Fitting a nanobody to a helical face of Gloeobacter ferredoxin

How can one binder suit a surface where acids, bases and greasy side chains lie side by side? On this largely helical site of Gloeobacter ferredoxin, aspartates, an arginine and a lysine sit among leucines, a tryptophan and a methionine. Covering nonpolar groups is generally favorable, but covering a charge strips away water and calls for a polar partner. All structures and outcomes here are computed predictions, and none has been checked by experiment.

Target sequence: MDGSQPAGSVQDQMWRCIDLCLSAHHMCLATAMHRIELGGEAADLAQVRLLLDCAELCQTHANLMSRQSEFHVRVSPLCAEACNRAATACEMLKDDPQAQACAKACRLASESCEKMTYAGSALGATA

Starting nanobody: DVQLQASGGGSVQAGGSLRLSCVASQNVSDFVAMGWYRQVPGSQRERVALIAPDGTYLAGSVEGRFTISRDNAKNSIYLQMNNLKPEDSAVYYCRAIDEDDYWGQGTQVTVSS

Here is the predicted structure of the unmutated complex.
């Protein structure tokens, strides 16, 4: 008897997005520092700034969702965009396991943020 | 298909320790993140800890007392729970996050005064 777990619930979908954003936040911060340590082309200012921006947006979005702030709907699309761009930037470091893990975390966070955007948009649009 | 098997719960007096284990059916390093959640009957599920390749996150209520760790060779994550309090009593669930969400069956932790 395991019916105490609400698989697929709206709350579980929200926690998924929160956790993916927190994972992307940690990965972006670690990867930004990793790129600086590598130096050269990896430490490009625009790439490092993008990762730091993505980390900040991901933490903000997770916080807004955690407290059920109405503002999470407005932040969700920005977080999704930043995660997509960060993922692309990380994928360019093809032989770097750290960057590839960051890219995956960011892609999944972006997908989840998009779902939260559309869910909020649909609710607002049908008003 | 991913399966998670949680174990290590039990009864302990306040101030005691327990270590929870969660064994995955695949390499735990392949997930975007894994974590521990807990639920008291009648309440919403609370996130306790999260572990990702580059870091960990602990809920404020357990920081300094709990530690999450990973053992890739055993396909497992652990939650070391020290200085347990009655308010830590709950069913603890492990979770793996990737393209899909996977949940373990839960393990009961009971802390008596």
């Amino acid at each position: 008897m395991d019916g105490s777990q609400p698989a697929g619930s709206v709350q579980d979908q929200m926690w998924r997005c929160i956790d993916l954003c927190l994972s992307a936040h940690h990965m972006c911060l670690a990867t930004a520092m990793h790129r600086i340590e590598l130096g050269g082309e990896a430490a490009d200012l625009a790439q490092v700034r993008l990762l730091l921006d993505c980390a900040e947006l991901c933490q903000t979005h997770a916080n807004l969702m955690s407290r059920q702030s109405e503002f999470h709907v407005r932040v969700s699309p920005l977080c999704a965009e930043a995660c997509n761009r960060a993922a692309t930037a990380c994928e360019m470091l093809k032989d770097d396991p750290q960057a590839q893990a960051c890219a995956k975390a960011c892609r999944l966070a972006s997908e989840s943020c998009e779902k939260m955007t559309y869910a909020g948009s649909a609710l607002g649009a049908t008003a | 298909d991913v399966q998670l098997q949680a174990s290590g719960g039990g009864s302990v007096q306040a101030g005691g320790s327990l270590r929870l284990s969660c064994v995955a059916s695949q390499n735990v390093s392949d997930f975007v993140a894994m974590g521990w959640y807990r639920q008291v009957p009648g309440s919403q599920r609370e996130r306790v800890a999260l572990i990702a390749p580059d870091g960990t996150y602990l809920a404020g209520s357990v920081e300094g007392r709990f530690t999450i760790s990973r053992d890739n060779a055993k396909n497992s994550i652990y939650l070391q729970m020290n200085n347990l309090k009655p308010e830590d009593s709950a069913v603890y669930y492990c979770r793996a996050i990737d393209e899909d969400d996977y949940w373990g069956q839960g393990t009961q932790v009971t802390v008596s005064s």

Numbering runs sequentially along each chain, without an antibody scheme. Each mutant is made from the baseline, the best design so far, and compared with it. All replacements are in the binder.

What does R95→W do in CDR3?

Result: The mutant is predicted to bind worse. R95 forms a salt bridge with target D19, hydrogen-bonds to the backbone of target D12 and rests against target R16. The mutant cannot be placed reliably, so the loss of these polar links is only a likely cause. R95 stays.

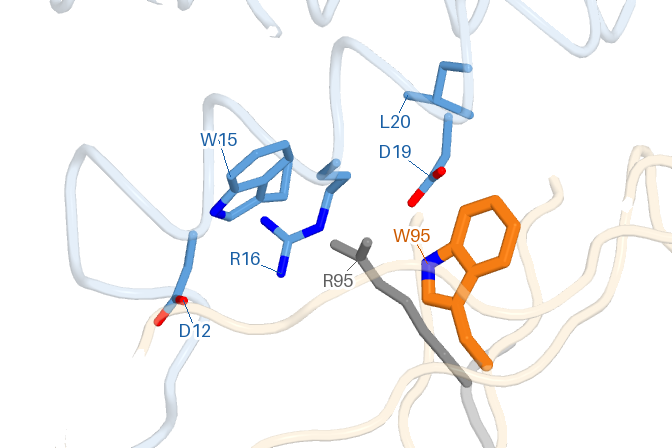
R95→W, with the old side chain gray, the new one orange and target residues, including D12, R16 and D19, blue. Each close-up shows one of several predicted models, with close polar atoms joined by dashes; some don't hold up in repeat predictions, and the text doesn't count them.

How does D98→Y in CDR3 fare?

Result: It is inferior by the score. D98 pairs with target K104, and its backbone hydrogen-bonds to target R16. Tyrosine removes the charge, which may matter, but its contacts are uncertain. The baseline holds.

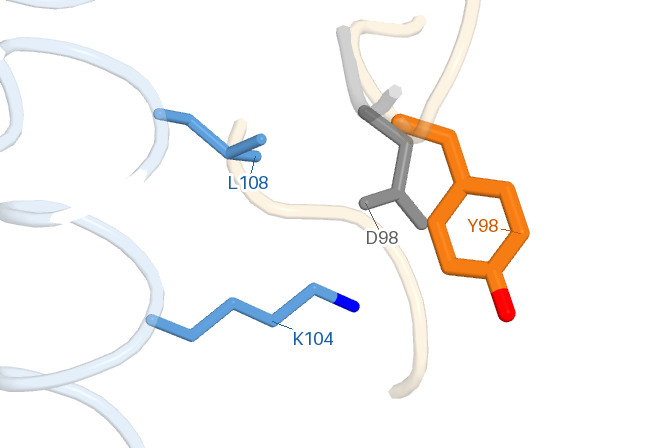
D98→Y overlaid on the earlier pose, near target K104 and L108.

What follows from I97→L, a change of branching in CDR3?

Result: The mutant is predicted to bind far better and becomes the baseline. Isoleucine touches target D19 and L20, whereas leucine touches R16 and D19. Binder V32 now reaches target L20, and binder W103 reaches target D12. Isoleucine and leucine are equal in size, so shape probably lets the surfaces settle together.

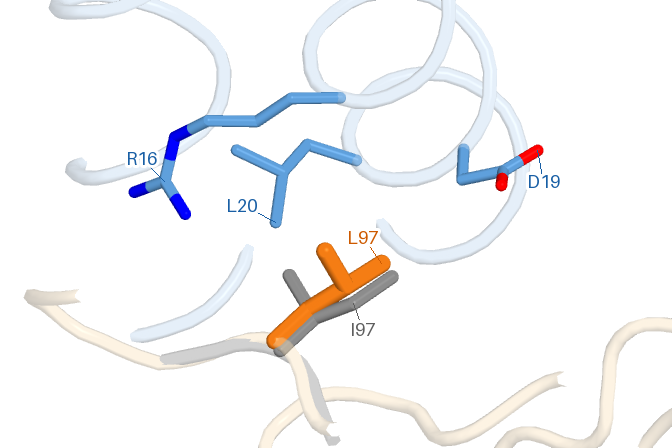
I97→L beside target R16, D19 and L20.

What happens when D101→K reverses a CDR3 charge?

Result: The mutant is far inferior by the score and is dropped. D101 lies against target R16 and forms a salt bridge with it. No dependable arrangement emerges with lysine, which would plausibly turn that attraction into repulsion.

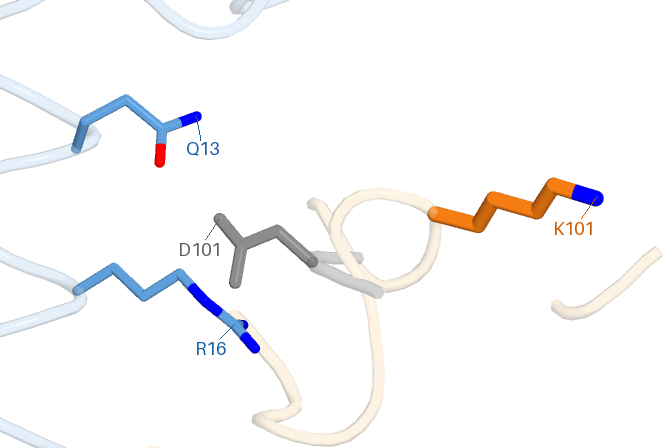
D101→K overlaid on the earlier pose, near target Q13 and R16.

What is the effect of D54→T in CDR2?

Result: It is expected to help and is carried forward. Both residues lie against target H26, but threonine hydrogen-bonds to it through the side chain where aspartate uses the backbone. In this loop as it stands, a neutral hydroxyl may suit the histidine better. Elsewhere, binder D101 loses its packing against target R16 but keeps the salt bridge.

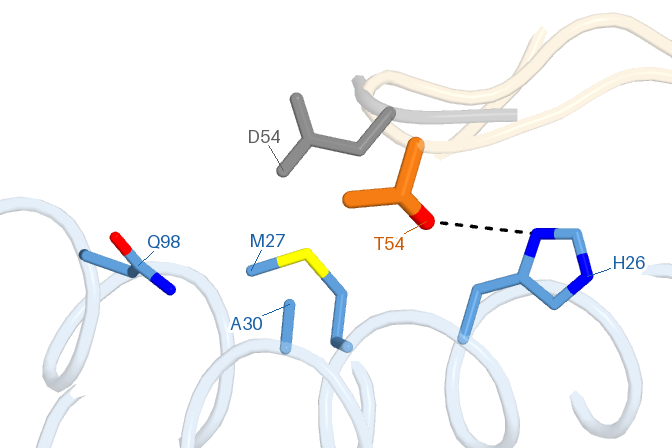
D54→T near target H26, M27 and A30.

What comes of L50→I + D101→G, in CDR2 and CDR3?

Result: The pair is expected to hurt greatly, and neither replacement is kept. L50 rests against target D19 and L22, while D101 pairs with target R16. Glycine cannot make that salt bridge, and isoleucine moves a branch closer to the backbone. The mutant has no trustworthy placement, and the blame cannot be divided between the two replacements.

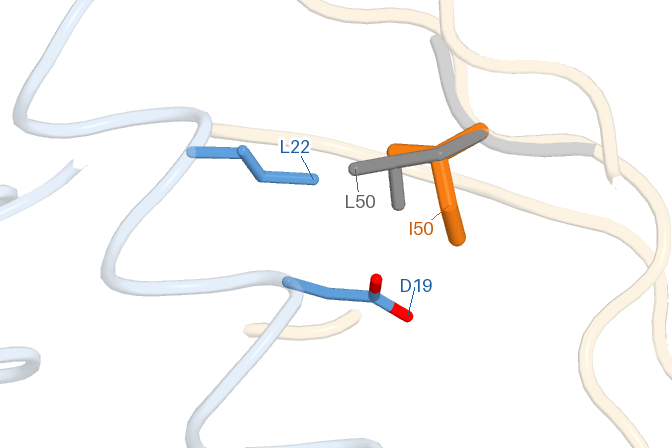
L50→I overlaid on the earlier pose, beside target D19 and L22.

How does the design respond to A52→V + G55→A, both in CDR2?

Result: The mutant is superior by the score and becomes the baseline. A52 touches only target S23, whereas valine also reaches H26. Alanine at 55 settles against that same histidine, which glycine only grazes. Binder P53 gains contact with target M27, while binder T54 loses its hydrogen bond and packing with H26, and binder R47 its packing with target D19. A little more nonpolar surface around the histidine ring probably outweighs these losses, though neither replacement can be credited alone.

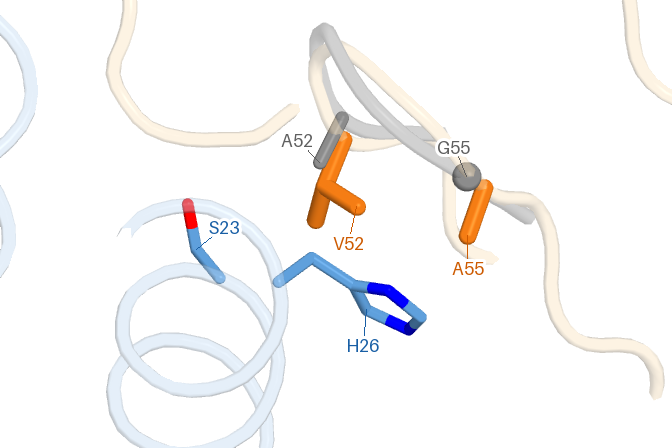
A52→V + G55→A beside target S23 and H26.

What do two rings in CDR3, L97→H + D98→W, bring?

Result: The score is about level, so the baseline stays. L97 now lies against target R16 and L20. Histidine touches both, along with D19, and hydrogen-bonds to R16 and D19. Tryptophan keeps the backbone hydrogen bond to R16 but trades the salt bridge with target K104 for packing. Binder V32 loses contact with K104, and binder D101 loses its salt bridge with R16. The new bonds may roughly offset the lost charge pairs.

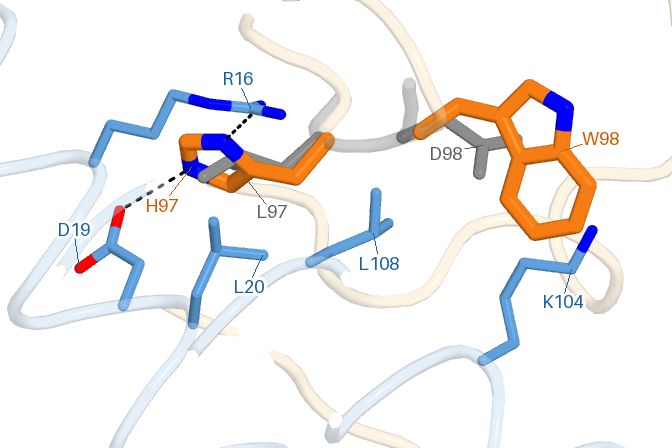
L97→H + D98→W among target R16, D19, L20 and K104.

What if T54→D restores the original CDR2 residue?

Result: Predicted binding is essentially unchanged, and T54 is retained. Threonine now only brushes target H26, and aspartate only brushes target A30. With V52 and A55 against the histidine, position 54 seems to have moved to the margin. A replacement that helps in one setting can stop mattering when its neighbors change.

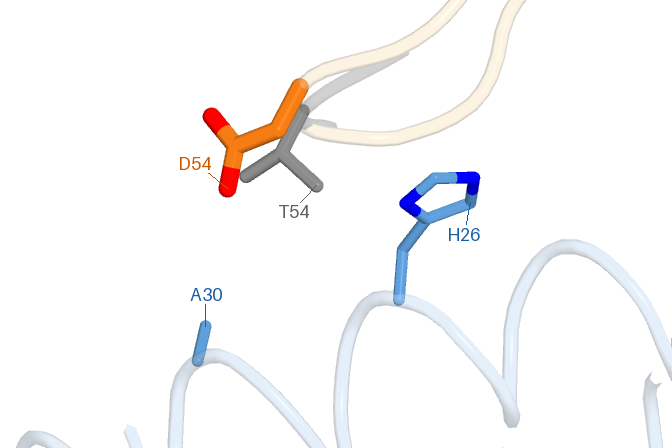
T54→D near target H26 and A30.

How does Y57→V in CDR2 compare?

Result: It is expected neither to help nor to hurt, and Y57 stays. Tyrosine lies against target L22 and H26 and hydrogen-bonds to the histidine. Valine keeps only the L22 contact, while binder R47 regains packing against target D19. The ring and its hydroxyl therefore appear dispensable here.

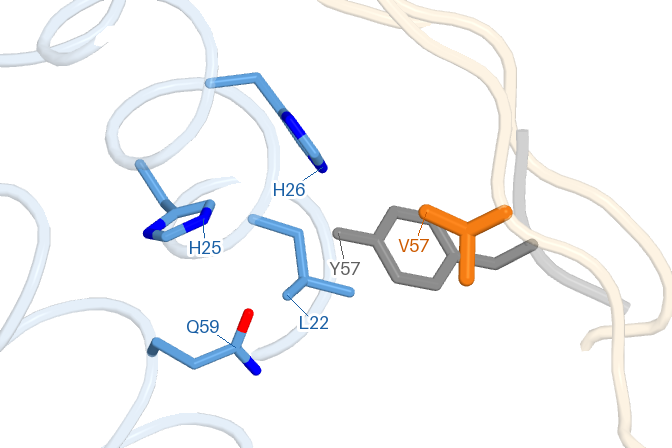
Y57→V near target L22, H25 and H26.

What does L50→A, a shorter CDR2 side chain, do?

Result: The mutant is comparable by the score and is not adopted. Leucine contacts target D19 and L22, whereas alanine scarcely reaches D19. Binder P53 gains contact with target S23, but binder Y37 loses its hydrogen bond to D19, and binder Q44 and V52 lose contact with target Q11 and H26, respectively. The contacts do not explain why these losses cost so little.

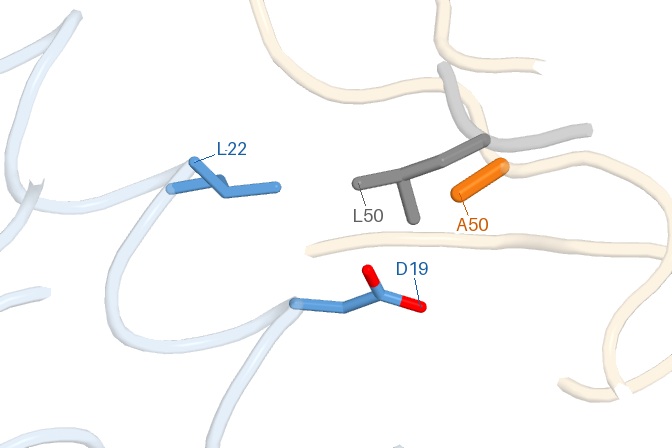
L50→A beside target D19 and L22.

What is the outcome of E99→F in CDR3?

Result: It is predicted to bind about as well as the baseline, which keeps E99. Glutamate forms a salt bridge with target K104, while phenylalanine lies against K104 and L108. Lysine has a hydrocarbon stem as well as a charged tip, so nonpolar contact may stand in for the charge pair.

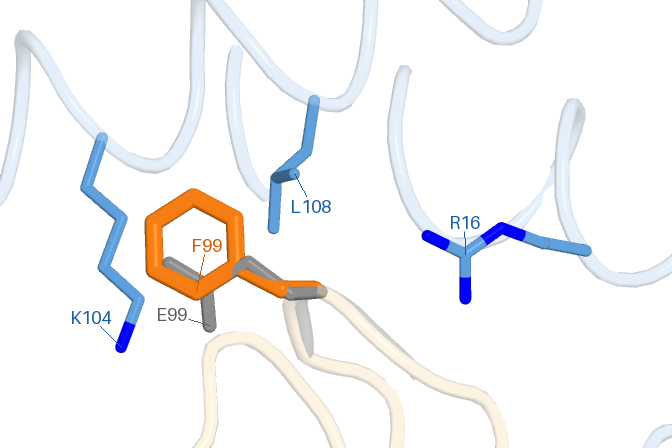
E99→F near target R16, K104 and L108.

How does P53→M + D98→W, spanning CDR2 and CDR3, turn out?

Result: The mutant is predicted to bind far worse and is set aside. Methionine keeps proline's contact with target M27 and adds A30. Tryptophan again keeps the backbone bond to target R16 and rests against K104 without a salt bridge. Binder F31 gains contacts with target M27, Q98 and A101, but binder V32 loses its contacts with target L20 and K104 and its backbone hydrogen bond to S23. Dislodging V32 and losing the charge pair may both contribute. Since D98→W also appears in a mutant with a level score, it cannot be blamed alone.

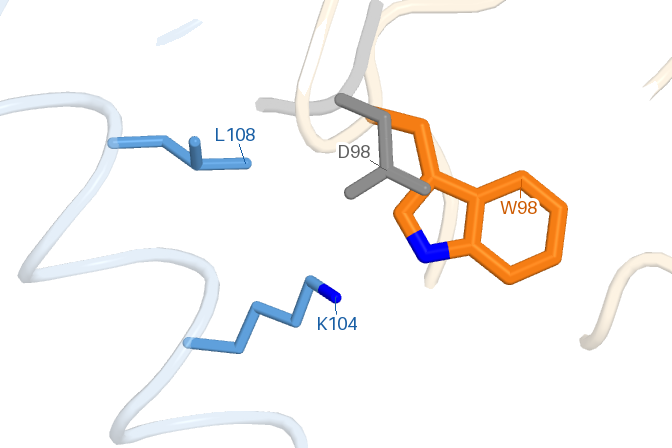
D98→W beside target K104 and L108.

What about Y57→I + D101→E, in the same two loops?

Result: The pair is expected to hurt, and the baseline stands. Isoleucine still touches target L22 and H26 but lacks tyrosine's hydrogen bond. Glutamate keeps the negative charge, yet only skims target D12 and R16, without aspartate's salt bridge. Binder T54 gains contact with target A30 and binder R95 pairs with target D19, while binder V32, Q44 and R47 lose contact with target L20, Q11 and W15, respectively. Because valine is tolerated at 57, the longer acid is the likelier cause, although this mutant does not isolate it.

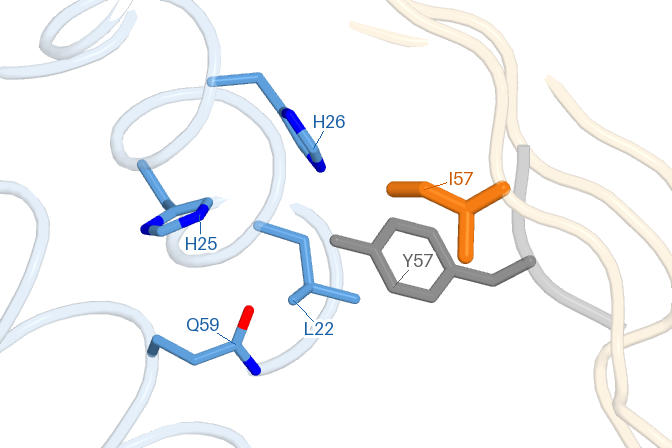
Y57→I near target L22, H25 and H26.

What happens with L50→Y in CDR2?

Result: It is far inferior by the score, so L50 remains. Tyrosine gives up leucine's contacts with target D19 and L22 to lie against H26 and hydrogen-bond to it. Binder T54 reaches target M27 and A30, and binder R95 swaps its bond to the backbone of target D12 for a salt bridge with D19. Binder V52 loses H26, and binder E99 loses its salt bridge with target K104. As alanine is tolerated here, the trouble is probably a bulky ring shifting the interface.

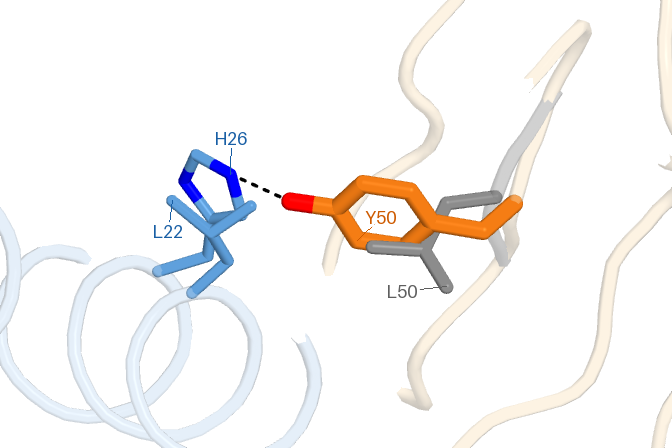
L50→Y near target L22 and H26, with the old binder overlaid on the new pose.

How does D101→R in CDR3 fare?

Result: The mutant is predicted to bind worse, and D101 is kept. Arginine finds a salt bridge with target D12, but gives up the one with R16 and puts its positive charge near target R16 and K115. Binder R95 also pairs with D12, in place of its backbone bond, while binder R45 loses its pairing there. Binder R47 gains packing against target D19, and binder V32 loses target L20. Repulsion between like charges plausibly outweighs the new attractions.

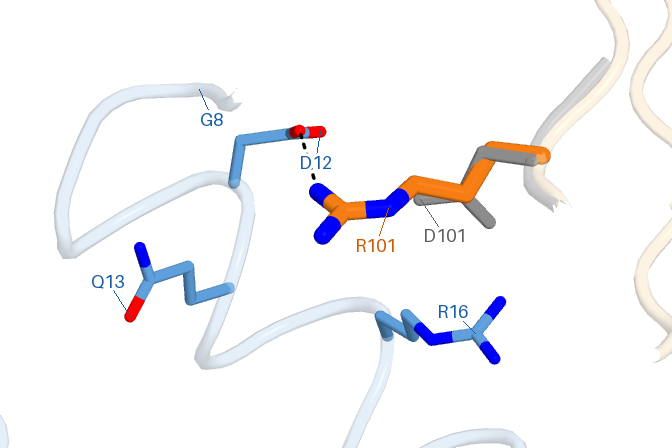
D101→R near target D12, Q13 and R16.

The best design overall carries A52→V + D54→T + G55→A + I97→L. It is predicted to bind far better than the starting nanobody, and its interface is modelled with confidence.

Final nanobody: DVQLQASGGGSVQAGGSLRLSCVASQNVSDFVAMGWYRQVPGSQRERVALIVPTATYLAGSVEGRFTISRDNAKNSIYLQMNNLKPEDSAVYYCRALDEDDYWGQGTQVTVSS

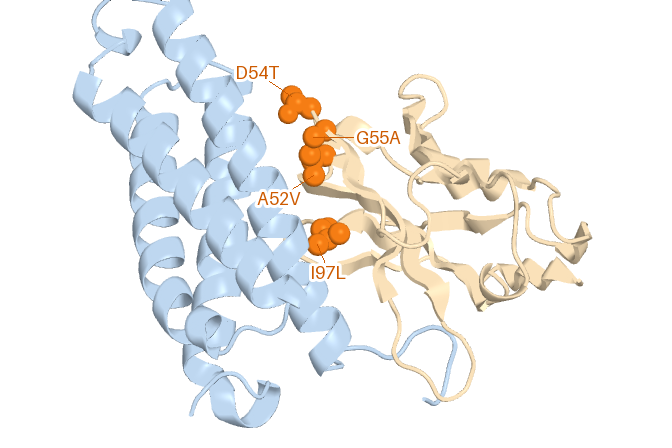
The final complex, with the target pale blue, the binder pale orange and the side chains that differ from the start as orange spheres.

What does this target want from a binder? The predictions favor matched charges around closely fitted nonpolar side chains. In CDR3, they favor leucine over isoleucine at 97, against target R16 and L20, with a short acid at 101 to pair with R16, aspartate at 98 facing target K104 and arginine at 95 near target D12. In CDR2, they favor small nonpolar residues at 52 and 55 together, against target S23 and H26. Binder V32 covers target L20, K104, A105 and L108, and framework Y37 and R47 hold target W15 and D19, though no mutant tests these three binder positions.

Binder positions 54, 57 and 99 appear more forgiving in the final setting, and 50 accepts a smaller side chain. The predictions disfavor a positive charge at 101, a large ring at 50 or 95, and tyrosine at 98. They also suggest judging each replacement by the whole interface, since a new contact can come at the cost of others some distance away.